The target is a T6SS immunity protein from Nocardioides, the Tdi1 domain-containing protein, or possibly one domain of it: MPVELLRPATSDDVRGLADWTWLPGLVDQRPLLVTAFADVVLAGDDGLWFLSTVEGSLERCWADLDDLRAALDDVEAQDRFLHAWLVEGAARRGLEPGPGQSYAFTVAPVLGGAFTAANVQVLDSVVALSLNGQLHRQVGTGNPPAW

We start from this 88-residue minibinder: MSEIFEELFQRYLEELEDLREELEERVNENPDNKITQRLIQLVDEYIEGLKSGDPEDFNFLPQLVEFLILQVRDYLEEYGEEEEEEEE

The predicted pose of the binder on its target:
Amino acid sequence: MPVELLRPATSDDVRGLADWTWLPGLVDQRPLLVTAFADVVLAGDDGLWFLSTVEGSLERCWADLDDLRAALDDVEAQDRFLHAWLVEGAARRGLEPGPGQSYAFTVAPVLGGAFTAANVQVLDSVVALSLNGQLHRQVGTGNPPAW
Amino acid sequence: MSEIFEELFQRYLEELEDLREELEERVNENPDNKITQRLIQLVDEYIEGLKSGDPEDFNFLPQLVEFLILQVRDYLEEYGEEEEEEEE
Repeated sequence: MPVELLRPATSDDVRGLADWTWLPGLVDQRPLLVTAFADVVLAGDDGLWFLSTVEGSLERCWADLDDLRAALDDVEAQDRFLHAWLVEGAARRGLEPGPGQSYAFTVAPVLGGAFTAANVQVLDSVVALSLNGQLHRQVGTGNPPAW
Repeated sequence: MSEIFEELFQRYLEELEDLREELEERVNENPDNKITQRLIQLVDEYIEGLKSGDPEDFNFLPQLVEFLILQVRDYLEEYGEEEEEEEE
């Protein structure tokens, strides 16, 4: 029962994205896939976008699903986008997400939390997405000035 | 309304009010700490929601509140103070 690094997005995941709508363009995109850490791949007008709960950012990263698939054959990309090395470390410590759950950092990296398996817990994916969205809305800089 | 939800919300309010007080003390001691100031705003959003909320006005899950409490508590214990080693 290895932890899935990537899975299809569900309606519960969409609910968690409500707390990320402050990011420009997100409301126009369609969620496709969710990582073990509740990061999200979305379809936009011009390609596939990646919502990072670590960075609090939304970036276009792939041209299409074929490009995504090819890119994620690379172990370095799996570590960068899917945190595969942390998934392995968390699983070795006995942390295993059930249905609708994901890993989450107990103290978010934006608050100074470490990128280590010791700083990982299991939560419902909607909870992980929602709180990280709220945190980055408050402490992050992804929001342009309202002039 | 369910007495169980009322007791849960009261516990959350007490915990969040205590954490808010600690965050405020940190800001008073180090006004340049913007992350701590922003966390107060988030904690205040939850306090206001809990005070106004019935179970029917439930825009959050208890897991969200518990996650916030854990984040803020651990932040205050490990990351909320400035590091003295940076100044020599």

The site centres on a helical stretch of the target from Val127 to Val139, alongside strand residues such as Phe105 and Leu123 and a loop that includes Thr106 and Leu111. The binder's second helix faces target Gln134, Arg137 and Gln138, while its third runs past Val127 and Leu131 toward that loop. Every structure and binding effect here is a computational prediction, with no experimental measurement behind it. Each swap is made in the binder and compared with the running best, initially the starting design.

The first candidate changes glutamine 71 to asparagine, and predicted binding is essentially unchanged. On the third helix, Gln71 rests against target Thr106 and Val107 and hydrogen-bonds to the backbone of Ala108. The shorter amide keeps that bond, adds one to the Thr106 backbone, and leans on Leu111 instead. Either amide seems to suit this loop, and we keep the starting design.

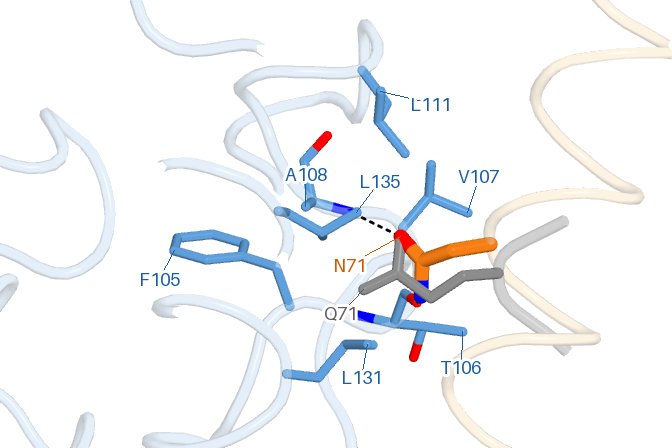
Glutamine 71 to asparagine near target Thr106, Ala108 and Leu111, with the old side chain gray, the new one orange and target residues blue. Only one of the repeated predictions is pictured each time, with dashes for its possible hydrogen bonds; some don't hold up in repeat predictions, and the text doesn't count them.

Next is leucine 42 to isoleucine, which brings a large predicted loss. Leu42, on the second helix, lies against target Gln134, Leu135 and Gln138, whereas the variant cannot be placed reliably. Isoleucine is equally large but branches closer to the backbone, so shape may matter beyond hydrophobicity.

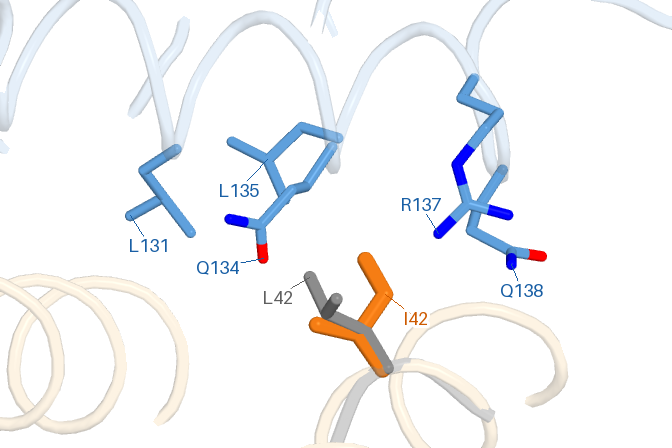
Leucine 42 to isoleucine beside target Gln134, Leu135 and Gln138.

With glutamine 71 to phenylalanine, predicted binding is sharply reduced. No dependable complex emerges. A ring cannot make the side-chain hydrogen bond that both amides offer the target's Ala108 backbone, and it may also crowd the loop.

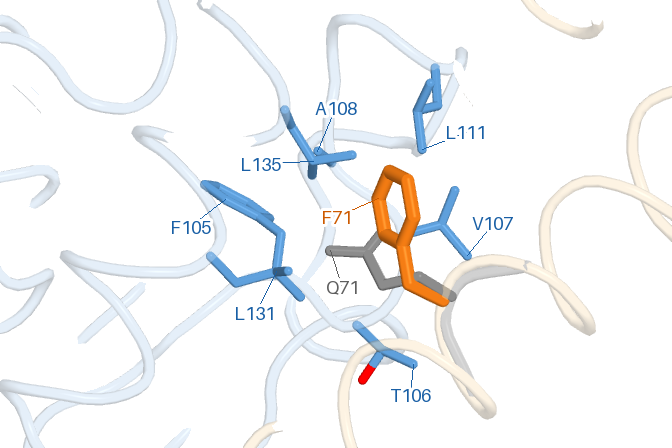
Glutamine 71 to phenylalanine, overlaid on the earlier pose near target Thr106, Val107 and Ala108.

Changing tyrosine 46 to arginine gives a large predicted loss. Tyr46, on the second helix, both lies against target Gln134 and hydrogen-bonds to it; with arginine, the binder's position is uncertain. A flexible, charged chain is probably a poor substitute for that flat, polar ring.

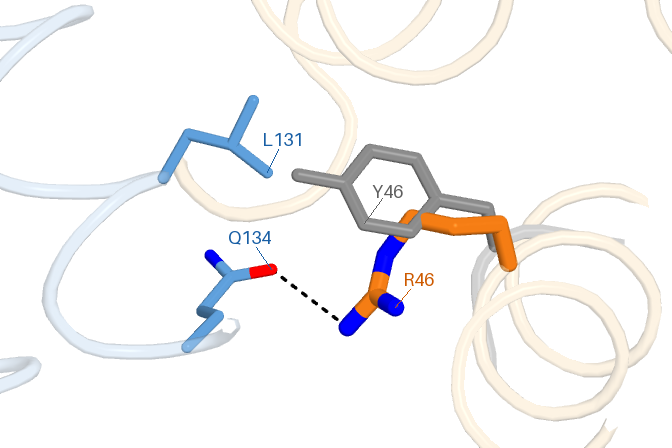
Tyrosine 46 to arginine near target Leu131 and Gln134.

Now take aspartate 74 to asparagine, where predicted binding is improved. Both side chains touch target Val107 from the third helix, so the contacts alone do not explain it. Plausibly, a neutral amide is easier than a charged carboxylate to shield from water beside a valine. This becomes the running best.

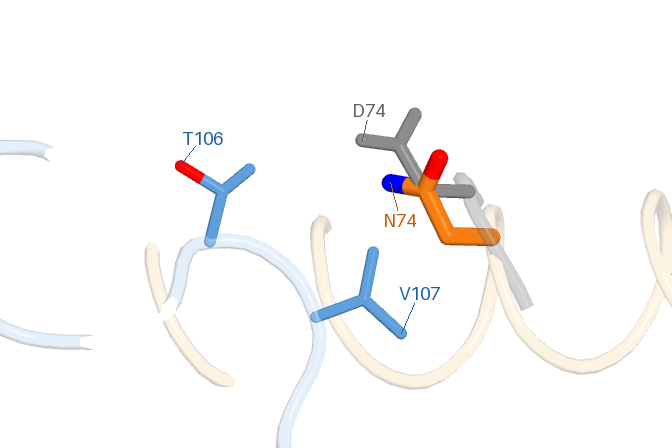
Aspartate 74 to asparagine beside target Thr106 and Val107.

The next candidate combines glutamate 45 to glutamine, tyrosine 46 to tryptophan, leucine 64 to isoleucine and asparagine 74 back to aspartate, for a large predicted loss. Gln45 keeps the hydrogen bond to target Gln138 but loses the salt bridge to Arg137, while Trp46 preserves the Gln134 contacts. Ile64 stays against Ser130 and Leu131 but leaves Val127, and Asp74 shifts from Val107 to Thr106. Elsewhere, binder Gln63 loses its bond to target Asp124, although new bonds form to Gln138 and Phe105. Undoing the earlier gain probably contributes, but the other swaps' shares are unknown.

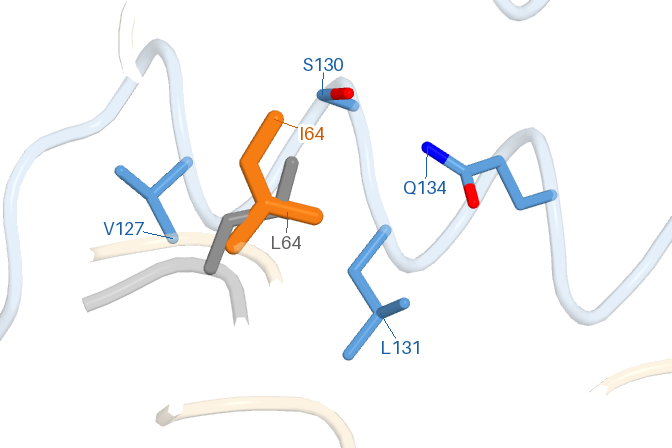
Leucine 64 to isoleucine beside target Val127, Ser130 and Leu131.

Together, isoleucine 35 to lysine, glutamate 45 to aspartate, tyrosine 46 to asparagine and glutamine 63 to tryptophan greatly reduce predicted binding. The variant has no trustworthy placement. Ile35 only grazes target Val110, Leu111 and Val139, but the other original residues make polar links to Arg137, Gln138, Gln134 and Asp124. Shorter side chains at 45 and 46 may fall short, and tryptophan may be too bulky, though no swap is isolated.

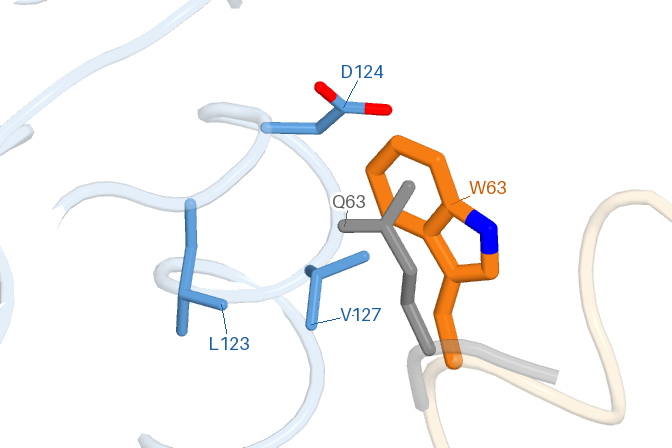
Glutamine 63 to tryptophan, overlaid on the earlier pose near target Leu123, Asp124 and Val127.

Then come leucine 61 to tyrosine, phenylalanine 67 to methionine, leucine 68 to lysine and tyrosine 79 to phenylalanine, with a large predicted loss. The resulting complex is too uncertain to read. Beforehand, Leu61 and Tyr79 have little or no target contact, while Phe67 covers target Leu123, Val127 and Leu131, and Leu68 also meets Leu131. Removing a ring and introducing a charge on that hydrophobic patch are reasonable suspects.

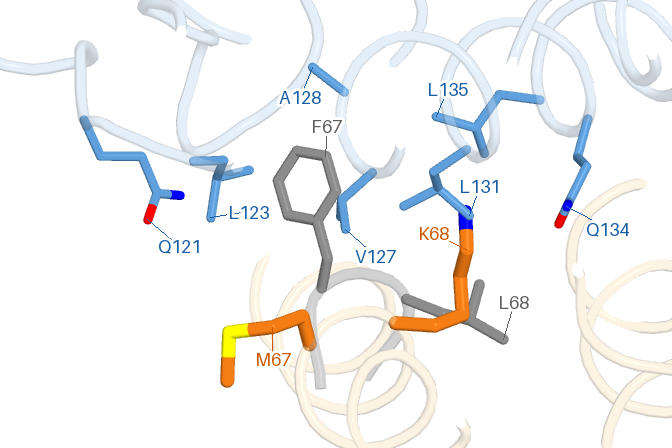
Phenylalanine 67 to methionine and leucine 68 to lysine, overlaid on the earlier pose near target Leu123, Val127 and Leu131.

We turn to leucine 39 to alanine, phenylalanine 58 to tyrosine, leucine 68 to alanine and asparagine 74 to alanine: predicted binding falls steeply. Phe58 sits in a binder loop without steady target contact. The alanines trim side chains that touch target Leu111, Leu131 and Val107, respectively. That combined loss of surface could be why no convincing complex is found.

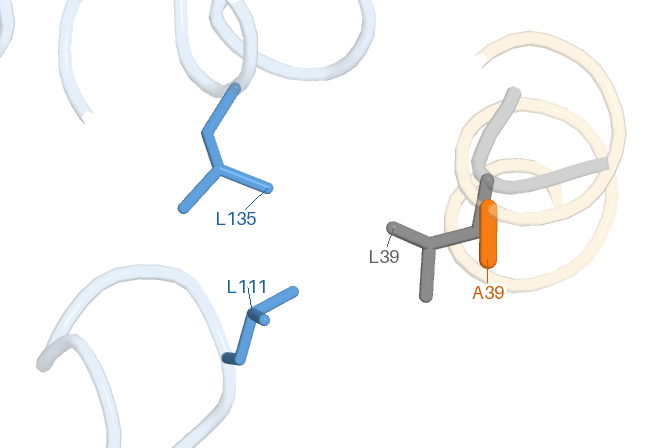
Leucine 39 to alanine, overlaid on the earlier pose near target Leu111 and Leu135.

For leucine 64 to methionine, phenylalanine 67 to valine, tyrosine 75 to glutamate and tyrosine 79 to proline, predicted binding is much reduced. Met64 keeps target Val127 and Ser130 but loses Leu131; Val67 keeps Leu123 and Leu131 but loses Val127. Glu75 merely brushes Leu111, where Tyr75 rested, and Pro79 gives up a faint contact there. Binder Gln71 picks up Leu111, but Gln63 loses its bond to target Asp124. Thinner hydrophobic coverage may be responsible, and proline could disturb the helix.

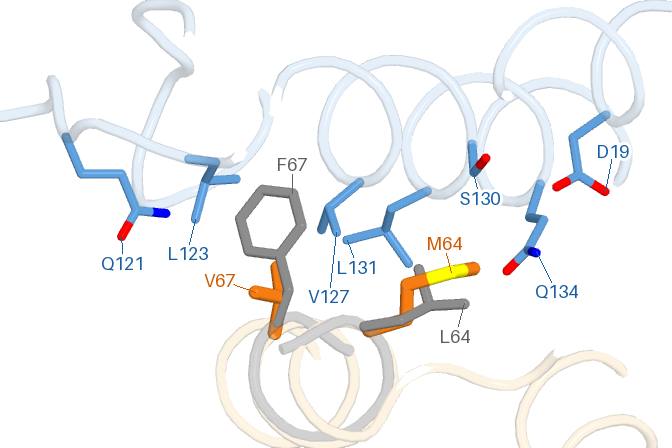
Phenylalanine 67 to valine and leucine 64 to methionine beside target Leu123, Val127, Ser130 and Leu131.

Another candidate carries leucine 39 to proline, tyrosine 46 to valine, phenylalanine 58 to histidine and phenylalanine 67 to arginine, and the predicted loss is large. Its position on the target is unresolved. Proline may distort the second helix near target Leu111, valine cannot reproduce the hydrogen bond to Gln134, and arginine brings charge to the patch around Leu131. Any of these might suffice.

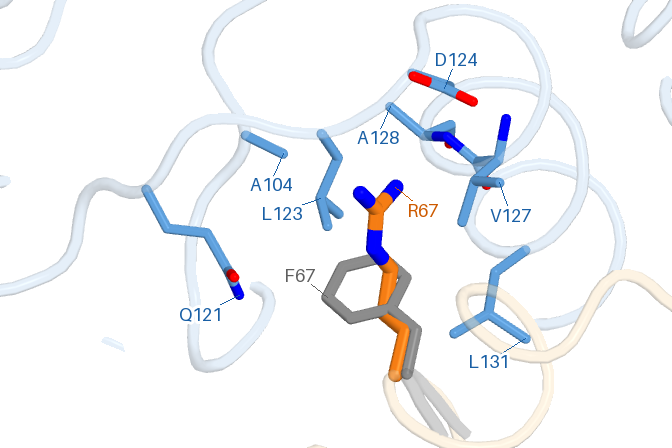
Phenylalanine 67 to arginine, overlaid on the earlier pose near target Leu123, Val127 and Leu131.

On its own, leucine 42 to alanine strongly reduces predicted binding. Leucine reaches target Gln134 and Leu135 in the running best, and without it no reliable arrangement appears. A methyl group presumably leaves that space unfilled. Taken with isoleucine, this suggests that both reach and shape count.

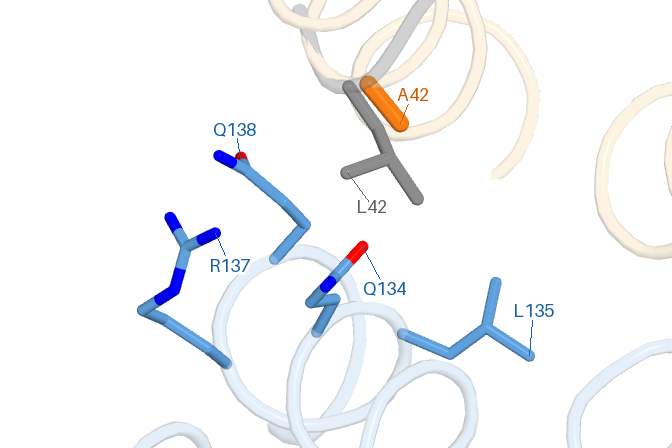
Leucine 42 to alanine, overlaid on the earlier pose near target Gln134, Leu135 and Gln138.

Combining isoleucine 35 to leucine, leucine 42 to histidine, phenylalanine 67 to leucine and tyrosine 79 to lysine produces a large predicted loss. There are no dependable new contacts to inspect. Positions 35 and 79 start at the fringe, so suspicion falls more on the polar ring facing target Leu135 and the smaller side chain over Leu123, Val127 and Leu131.

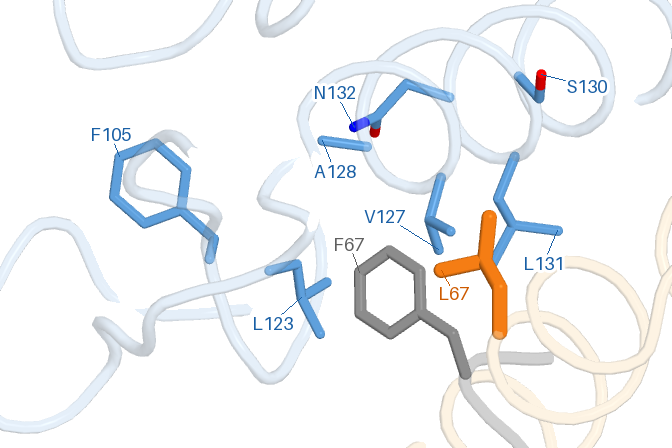
Phenylalanine 67 to leucine, overlaid on the earlier pose near target Leu123, Val127 and Leu131.

Leucine 68 to phenylalanine gives a predicted gain. Both residues sit against target Leu131, but the ring probably covers it more fully. Binder Gln71 now touches Leu131 too, and Gln63 settles against target Asp124, suggesting a snugger third helix. Phe68 joins Asn74 in the running best.

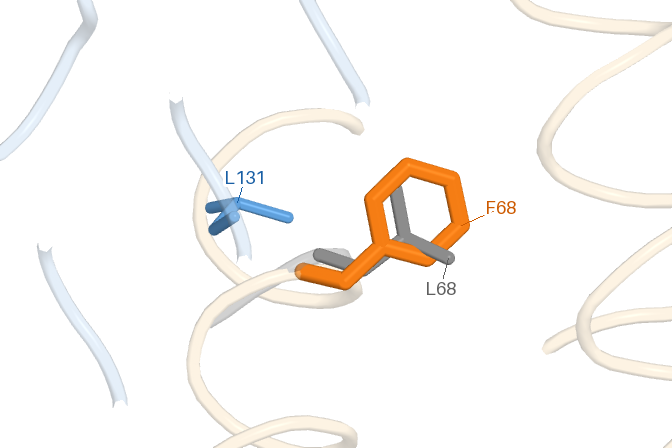
Leucine 68 to phenylalanine beside target Leu131.

With leucine 42 to glutamine, predicted binding is reduced. Glutamine hydrogen-bonds to target Gln134, Arg137 and Gln138 and still lies against Gln138, but gives up leucine's close fit against Gln134 and Leu135. Binder Gln63 also loses its close fit against target Asp124. The added bonds apparently do not repay the lost hydrophobic contact, so leucine stays.

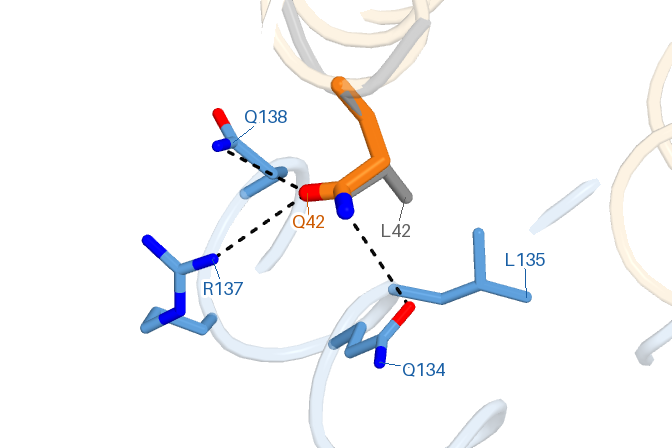
Leucine 42 to glutamine beside target Gln134, Leu135, Arg137 and Gln138.

Now consider isoleucine 35 to lysine, phenylalanine 67 to tyrosine, leucine 70 to glutamine and glutamine 71 to asparagine, for which predicted binding is improved. Where isoleucine only grazed, Lys35 lies along target Leu111 and Val139 and hydrogen-bonds to the Val110 backbone. Tyr67 keeps a ring over Leu123, Val127 and Leu131, trades Gln121 for Thr106, and bonds to the Phe105 backbone. Gln70 retains the Thr106 contact and adds a bond to Gln121. Asn71 keeps backbone bonds to Thr106 and Ala108, loses the one to Phe105, and moves from Val107 and Leu131 to Leu111, which binder Leu39 no longer touches.

The pattern suggests that polar tips help when hydrophobic coverage survives. Still, no swap earns individual credit: Asn71 alone was neutral earlier, and Lys35 also appeared in a group with a large predicted loss. All four enter the running best.

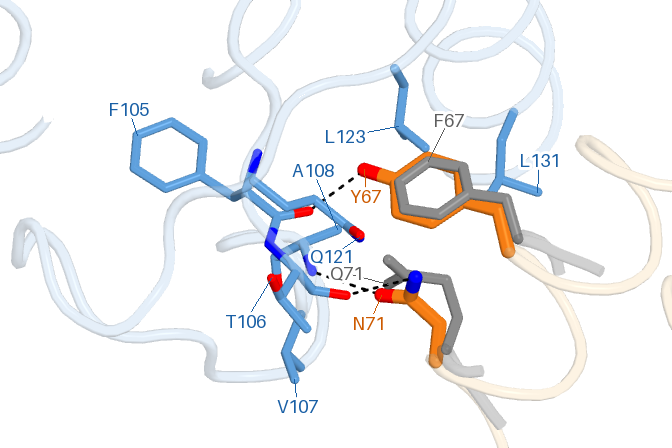
Phenylalanine 67 to tyrosine and glutamine 71 to asparagine near target Phe105, Thr106, Ala108 and Leu131.

Changing lysine 34 to arginine leaves predicted binding about the same. Neither side chain makes lasting contact with the target from this spot on the second helix, and the charge is conserved. We retain lysine.

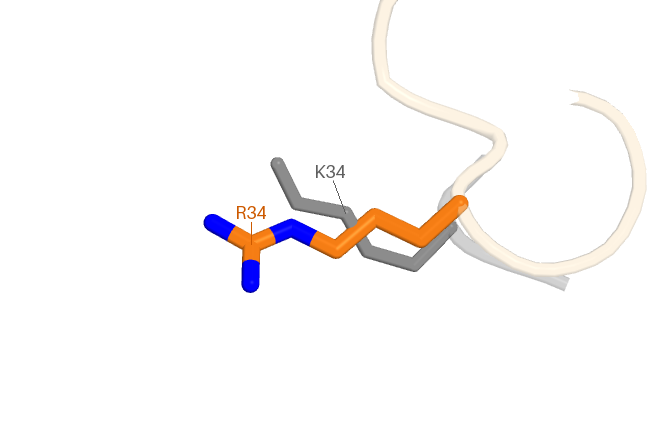
Lysine 34 to arginine, with no target residue close enough to be drawn.

The best design overall therefore carries Lys35, Tyr67, Phe68, Gln70, Asn71 and Asn74. Its predicted binding is far better than at the start, and its interface is modelled with confidence.

Here is its sequence: MSEIFEELFQRYLEELEDLREELEERVNENPDNKKTQRLIQLVDEYIEGLKSGDPEDFNFLPQLVEYFIQNVRNYLEEYGEEEEEEEE

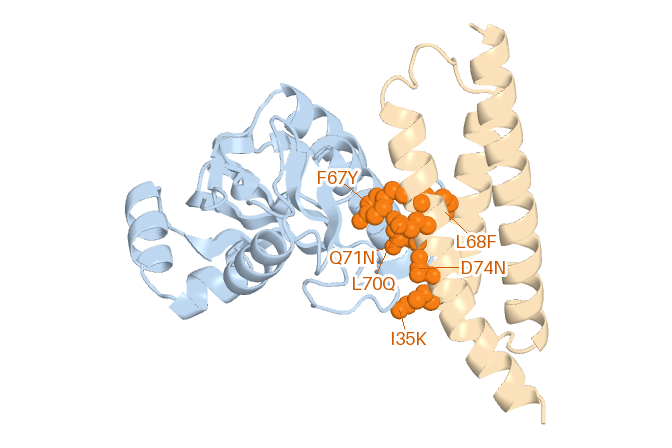
The whole final complex, with the target pale blue, the binder pale orange and side chains that differ from the start as orange spheres.

So what does this target want? The predictions favor a hydrophobic centre, with binder Leu42 against target Leu135, and Leu64 and aromatic rings at 67 and 68 covering the patch around Leu131. At the edges they favor polar partners: binder Tyr46 for target Gln134, an amide at 71 for the loop backbone, and neutral Asn74 beside Val107. Binder Glu45 against target Arg137, Gln63 against Asp124, and the bonds from Lys35, Tyr67 and Gln70 also belong to the best design, though none was tested alone.

The clearest things to avoid are isoleucine, alanine or glutamine at 42, arginine at 46 and phenylalanine at 71. More tentatively, avoid small or charged residues at 67 and 68, and prolines within the helices. Above all, the predictions favor adding hydrogen bonds while keeping the hydrophobic fit intact.